# Mutations in a minibinder against a DMP19 domain protein

The target was a DNA mimic protein DMP19 C-terminal domain-containing protein from Bacteroidota, possibly a single domain of it: MQQDEQRKAFDDYSYKLVEKLFSQHEGKLDKLSEKEQEVVRIWRLEADMYNGGFLQYFCNWGYDNFLETQKILQQLGAVKCLQIITEYESTIAVVQDDERLTALWDIPKYLGDYLTVEQEQRLEELDNLYWDNPDDLQLLCYNYYLKPNE

The starting design was a 93-residue minibinder: FKRPMSAEQLGLYIEQVYDHDMENGPKGNGDITEEEKKEELERFKEELEKALEEAKKEGIDLEELAESALEYAEAAGEKEAAEFAKSQLEKVQ

The two are predicted to dock like this:
């Protein structure tokens, strides 16, 4: 199987798992197996990163989901993606104690009060680095979740 | 979009985010209050409307997007989100 077909096979598999999550389990993630949950968390990361970037991902899913995603990227050997999202989160964490935050989606409203122009430019750079797909994440996921053990 | 989603994927994505927020609250780690439920529902409505506007500009099937959001809101038992998704579907049919 060619690598582009392998990447597509993983993308299709991940989408079907999110469908299963709703069609069979009412959206309840804990009803999926551990490996299935990991794939759904990767789908969440990819959907938001490519739709808006890390800030959108973090505001939609929160810190606990981010922590689980870091563990999964480590397991996959996706070390460049892991470094990127880790630096991004550590940079935006400065806003966490702002009393104006009543929801995760308040973060973009106030983050600029805490960041230098250089830091804002770095966050844009981190999103661009992720978009370059430096670990070839779809292929890593195919090999980990779908590839036969033979 | 760096990697575009299909119409069905967009509807599923919007519902999954909404369902997560309804279970975990707007801070992502606690019980949701009745006031916060109203706020999350308004966010769902805004996100679906924005997705349909962008879909119109990108040539993405509006009917399929709204049908997907409706299907998955119903599957999750989110009655108010499903009612809104249905109203959006009727507008594009």
């Amino acid at each position: 199987m060619q690598q582009d077909e392998q990447r597509k096979a993983f993308d299709d598999y991940s989408y079907k798992l999110v469908e299963k999550l709703f069609s069979q389990h009412e959206g309840k993630l804990d009803k999926l197996s551990e490996k299935e949950q990991e794939v759904v968390r990767i789908w969440r990361l990819e959907a938001d990163m490519y739709n808006g970037g890390f800030l959108q991902y973090f505001c939609n899913w929160g810190y606990d989901n981010f922590l689980e995603t870091q563990k999964i990227l480590q397991q996959l050997g996706a070390v460049k993606c892991l470094q990127i999202i880790t630096e991004y989160e550590s940079t935006i964490a400065v806003v966490q104690d702002d009393e104006r935050l009543t929801a995760l989606w308040d973060i973009p409203k106030y983050l600029g009060d805490y960041l230098t122009v250089e830091q804002e430019q770095r966050l844009e750079e981190l999103d661009n680095l992720y978009w370059d797909n430096p670990d070839d994440l779809q292929l890593l996921c195919y090999n980990y979740y779908l590839k036969p053990n033979e | 979009f760096k990697r575009p989603m299909s119409a069905e994927q967009l509807g599923l994505y919007i519902e999954q985010v909404y369902d997560h927020d309804m279970e975990n609250g707007p801070k992502g780690n606690g019980d949701i209050t009745e006031e916060e439920k109203k706020e999350e529902l308004e966010r769902f409505k805004e996100e679906l409307e924005k997705a349909l506007e962008e879909a119109k500009k990108e040539g993405i099937d509006l009917e399929e997007l709204a049908e997907s959001a409706l299907e998955y809101a119903e599957a999750a038992g989110e009655k108010e989100a499903a009612e809104f998704a249905k109203s959006q579907l009727e507008k594009v049919q």

The site was mostly helical. Binder helix 1 lay across the target's aromatic Y15, F22, W43 and W61 and its polar R44, D48, Q56 and N60. The binder's N-terminal loop reached target Y50 and N51, and the loop after helix 1 ran along target T102 to L104. Binder helix 2 touched target W105, while helix 3 met target E19 and F22.

All structures and binding outcomes here were predicted by computer, and none was measured. Mutations were always in the binder, and each variant was compared with the reference, the best design up to that point.

## K2→I and R43→L

The variant with K2→I and R43→L was a far poorer predicted binder than the starting design. In the binder's N-terminal loop, K2 had packed against target Y50 and W131 and shared a backbone hydrogen bond with Y50. Binder R43, in helix 2, had rested on target W105. The variant could not be placed reliably, and the effects of the two mutations could not be separated.

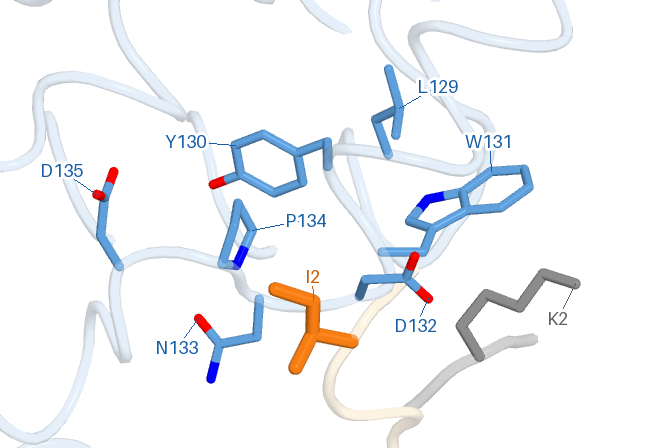
K2→I overlaid on the reference pose near target W131, with the old side chain gray, the new one orange and target residues blue. Dashes in these pictures mark polar contacts in a single prediction; the text follows the consensus of the predictions, so the two can differ.

## F1→W and Y13→I

Pairing F1→W with Y13→I gave a much poorer predicted binder. Binder F1 had touched only target N51, whereas Y13 in helix 1 had packed against target W43, A47 and D48 and hydrogen-bonded to D48, Q56 and N60. Isoleucine has neither a ring nor a hydroxyl, making position 13 the likelier cause, although no dependable pose confirmed this.

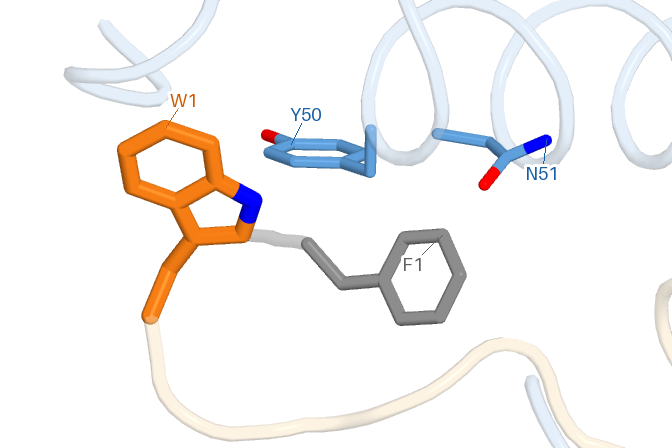
F1→W overlaid on the reference pose beside target Y50 and N51.

## Q16→F and H20→F

A far poorer predicted binder resulted from Q16→F with H20→F. Both helix 1 residues had leaned on target W61, and binder Q16 had also contacted target F22 and W43 and hydrogen-bonded to R44. The new arrangement was uncertain, but phenylalanine cannot supply that bond, and the rings may have crowded their aromatic neighbours.

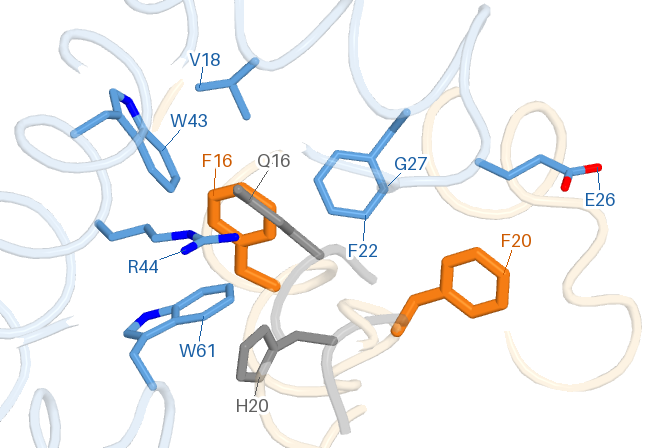
Q16→F and H20→F near target F22, W43, R44 and W61.

## Q9→I

Q9→I alone made the design a much poorer predicted binder. Binder Q9, early in helix 1, had lain against target Y15. That modest contact did not explain so large a loss, and the isoleucine had no trustworthy placement.

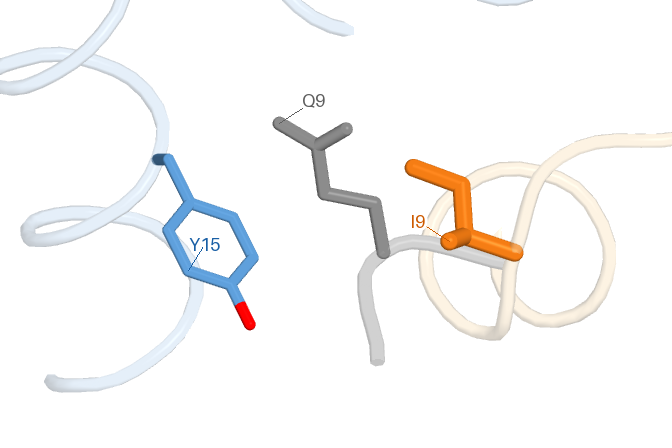
Q9→I overlaid on the reference pose next to target Y15.

## A75→N

With A75→N, the design was a poorer predicted binder. Binder A75 in helix 3 had sat against target F22. A larger, polar amide may suit that ring less well than a methyl group, though the variant's pose was unresolved.

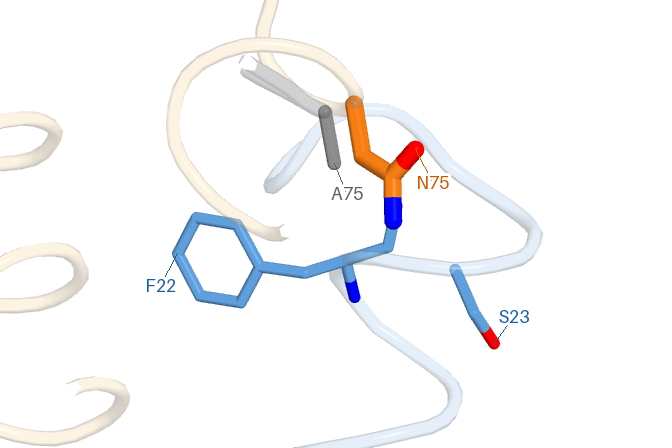
A75→N beside target F22 and S23.

## K2→I and Q9→F

Together, K2→I and Q9→F produced a far poorer predicted binder. They replaced the loop lysine that had met target Y50 and W131 and the helix 1 glutamine that had met target Y15. No reliable complex emerged, so nothing showed that the new ring could stack on that tyrosine.

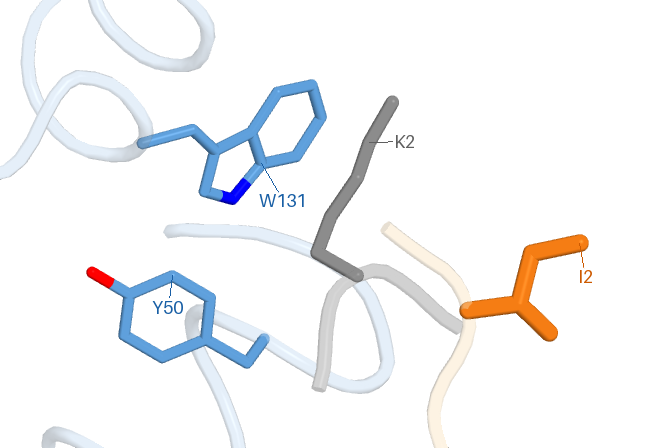
K2→I overlaid on the reference pose with target Y50 and W131.

## P26→H and G28→F

The P26→H and G28→F variant was a much poorer predicted binder. In the loop after helix 1, binder P26 had packed against target A103 and made a backbone hydrogen bond with target L104, which binder G28 only grazed. Proline restricts the backbone and glycine permits unusual turns, so either replacement might have reshaped the loop. The modelled complex was too uncertain to tell.

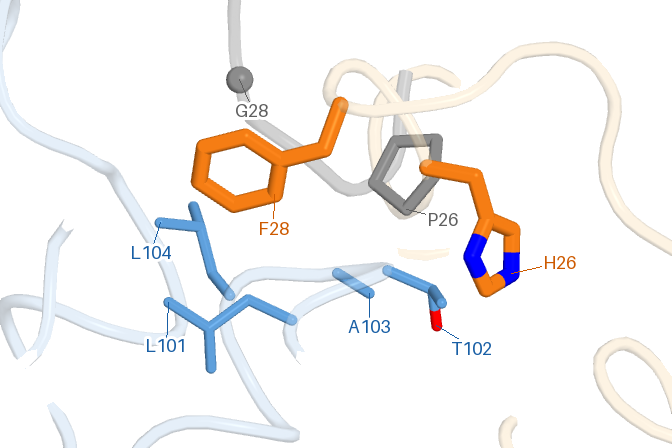
P26→H and G28→F alongside target L101 to L104.

## M5→Y and E23→L

Combining M5→Y and E23→L yielded a far poorer predicted binder. Binder M5, in the N-terminal loop, had contacted target N51, while E23 in helix 1 had brushed target G27 and K28. A bulky ring, or the loss of an acid near that lysine, could have been responsible, but the new contacts could not be established.

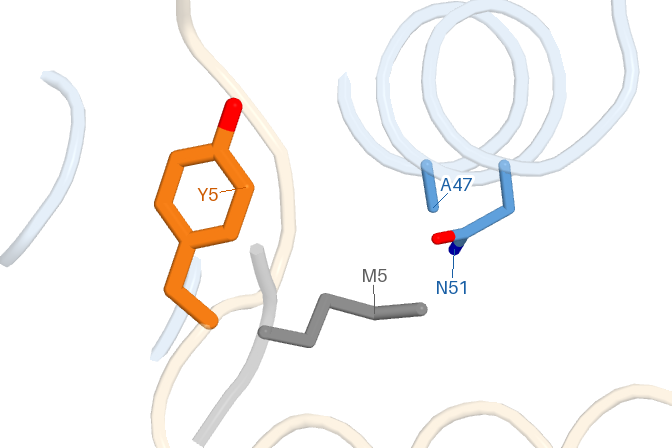
M5→Y near target A47 and N51.

## R43→V

On its own, R43→V gave a much poorer predicted binder. Arginine can lay its long chain and charged tip over an aromatic ring, which may be why it suited target W105. Valine is short and less favourable in a helix, so either reach or the stability of helix 2 may have suffered. No clear pose distinguished the two.

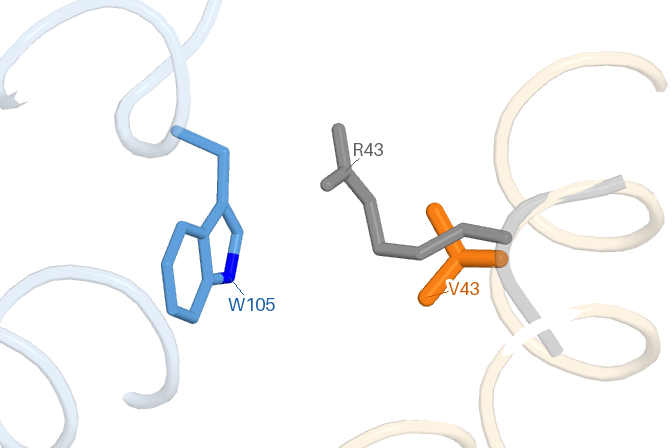
R43→V overlaid on the reference pose at target W105.

## F1→V and R43→Q

F1→V with R43→Q left the design a far poorer predicted binder. The mutations removed the terminal ring beside target N51 and the positive charge beside target W105, and the variant found no convincing placement. The result fitted a preference for arginine at binder position 43, although F1→V could have contributed.

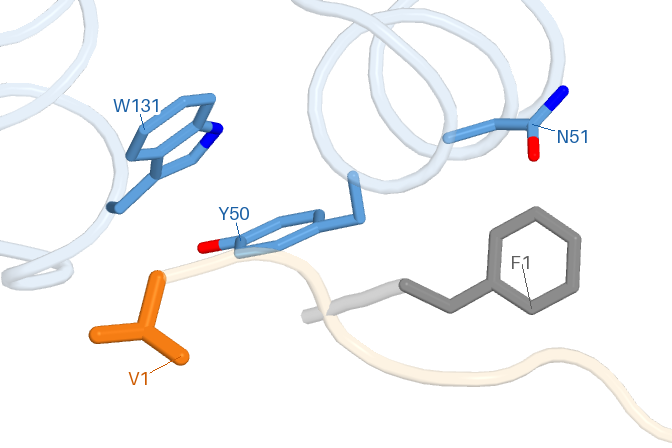
F1→V overlaid on the reference pose near target Y50, N51 and W131.

## A76→R

A poorer predicted binder came from A76→R. Like its neighbour in helix 3, binder A76 had touched target F22. Where the arginine went was uncertain, but both alanine mutations suggested that small, nonpolar side chains suited this contact.

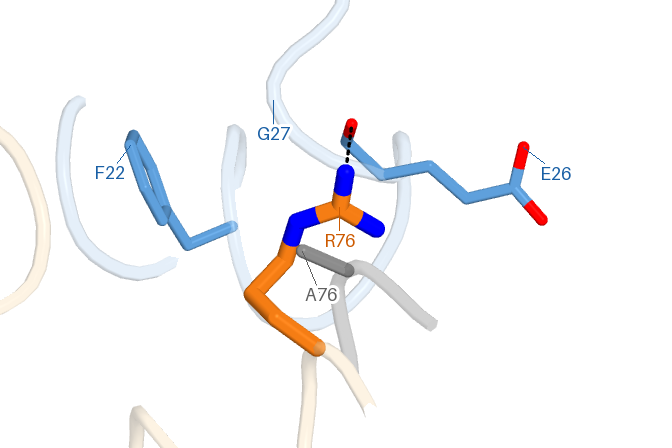
A76→R near target F22, E26 and G27.

## D21→R

D21→R made the design a far better predicted binder, and this variant became the reference. Binder D21 in helix 1 had scarcely reached target N60, whereas the longer arginine hydrogen-bonded to the backbone of target C59. Elsewhere, binder Q16 lost its packing against target W43. The new bond probably helped, and so might the change from negative to positive charge against a target rich in acidic residues.

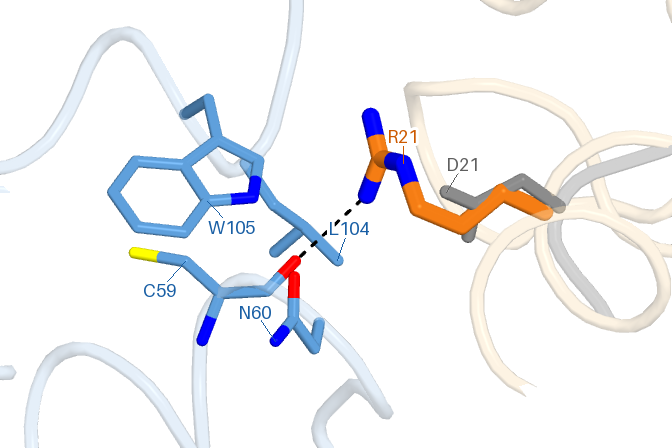
D21→R with target C59, N60, L104 and W105.

## R3→V and Y13→L

Against the new reference, the R3→V and Y13→L variant was a much poorer predicted binder. Binder R3, in the N-terminal loop, had formed salt bridges with target D11 and E46 and packed against target Y50 and Q138. Valine cannot pair with those acids, and leucine cannot reproduce the tyrosine's hydrogen bonds to target D48, Q56 and N60. Either loss could have mattered, and no reliable pose was obtained.

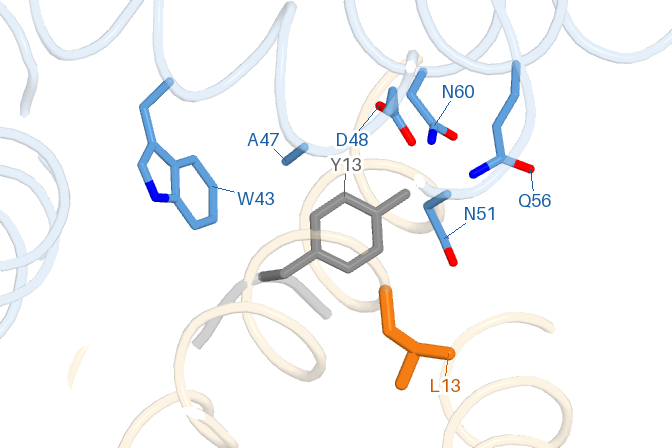
Y13→L overlaid on the reference pose among target W43, A47, D48, Q56 and N60.

## L12→M

The L12→M variant was a poorer predicted binder. Binder L12 in helix 1 had nestled among target Y15, V18, E19 and F22. Methionine kept the first three but exchanged target F22 for W43. Branched leucine perhaps filled this spot better, and a flexible methionine generally costs more to hold still.

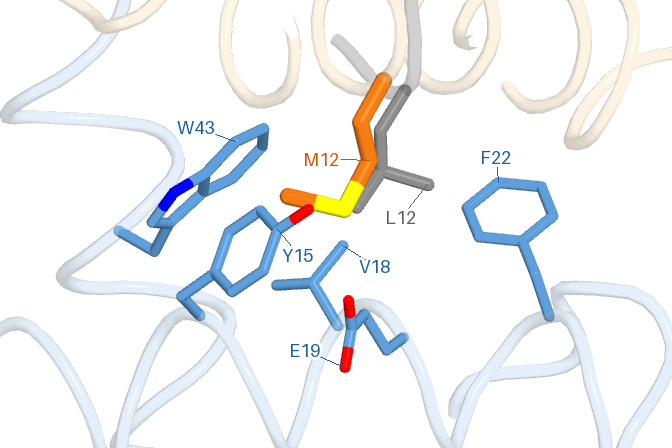
L12→M among target Y15, V18, E19, F22 and W43.

## Q16→D

Q16→D produced a far better predicted binder and was carried forward with D21→R. The aspartate in helix 1 still packed against target F22 and W61, and the hydrogen bond to target R44 became a salt bridge. Binder Y13 switched a hydrogen bond from target N60 to N51, and binder H20 lost one to the backbone of target W61. Charge pairing was the likely source of the gain, consistent with the poor showing of the variant that included phenylalanine here.

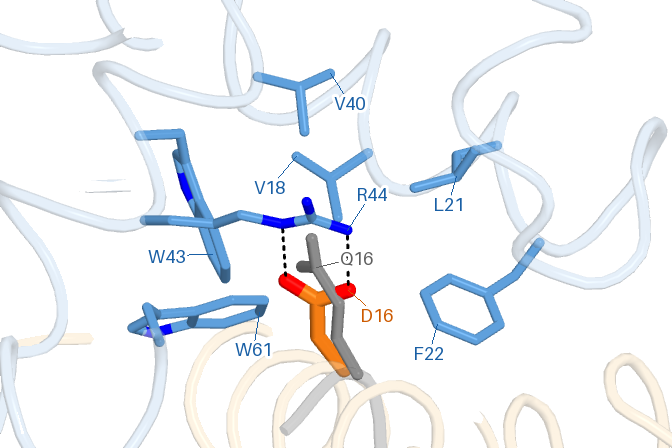
Q16→D near target F22, W43, R44 and W61.

## E15→V and K27→F

Adding E15→V and K27→F gave a better predicted binder, and both were kept. In helix 1, valine contacted target F22 as the glutamate had. In the following loop, lysine had touched only target T102, while phenylalanine spread across target L101, T102, A103 and L104. The broader packing may have helped, as may a nonpolar neighbour for target F22, but neither mutation was tried alone.

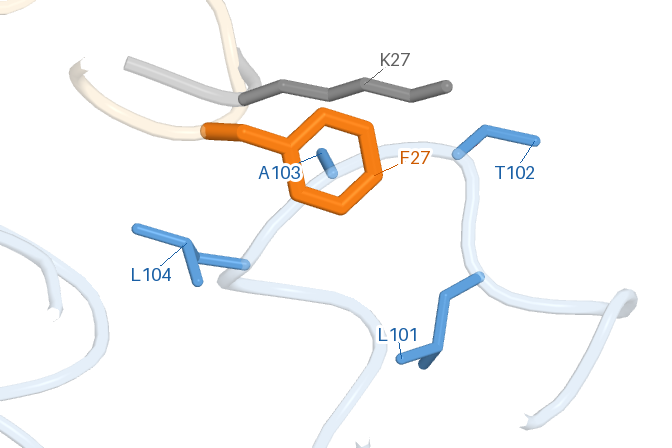
K27→F beside target L101, T102, A103 and L104.

## The final design and the target's preferences

The best design carried E15→V, Q16→D, D21→R and K27→F. It was a far better predicted binder than the start, with a confidently modelled interface.

Final sequence: FKRPMSAEQLGLYIVDVYDHRMENGPFGNGDITEEEKKEELERFKEELEKALEEAKKEGIDLEELAESALEYAEAAGEKEAAEFAKSQLEKVQ

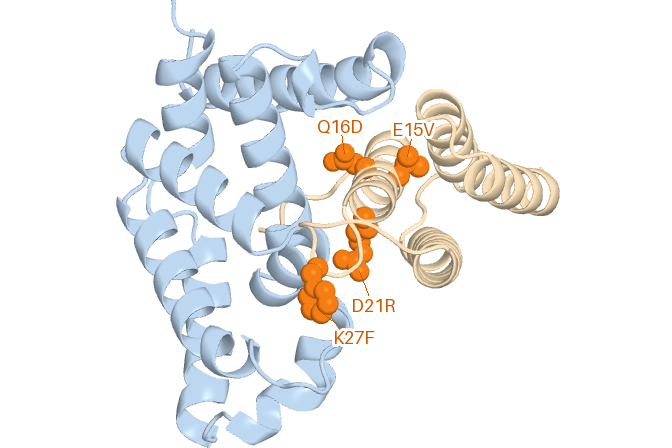
The whole final complex, with the target pale blue, the binder pale orange and side chains that differ from the start as orange spheres.

The predictions favored a helix 1 that combined close packing with specific polar partners. This meant leucine at binder position 12 against target Y15 and F22, and tyrosine at 13 bonding to target D48 and Q56. The clearest gains came from aspartate at 16, opposite target R44, and arginine at 21, reaching the backbone of target C59.

Around that core, they favored glutamine at binder position 9, arginine at 43 against target W105, and alanines at 75 and 76 beside target F22. Support for binder R3 near the target's acids, nonpolar V15, and a loop with P26, aromatic F27 and G28 was less direct, since it came only from paired mutations.

The predictions argued against methionine at binder position 12 and larger polar side chains at 75 or 76. They also discouraged adding hydrophobic residues indiscriminately, especially in place of side chains that formed hydrogen bonds or salt bridges with the target.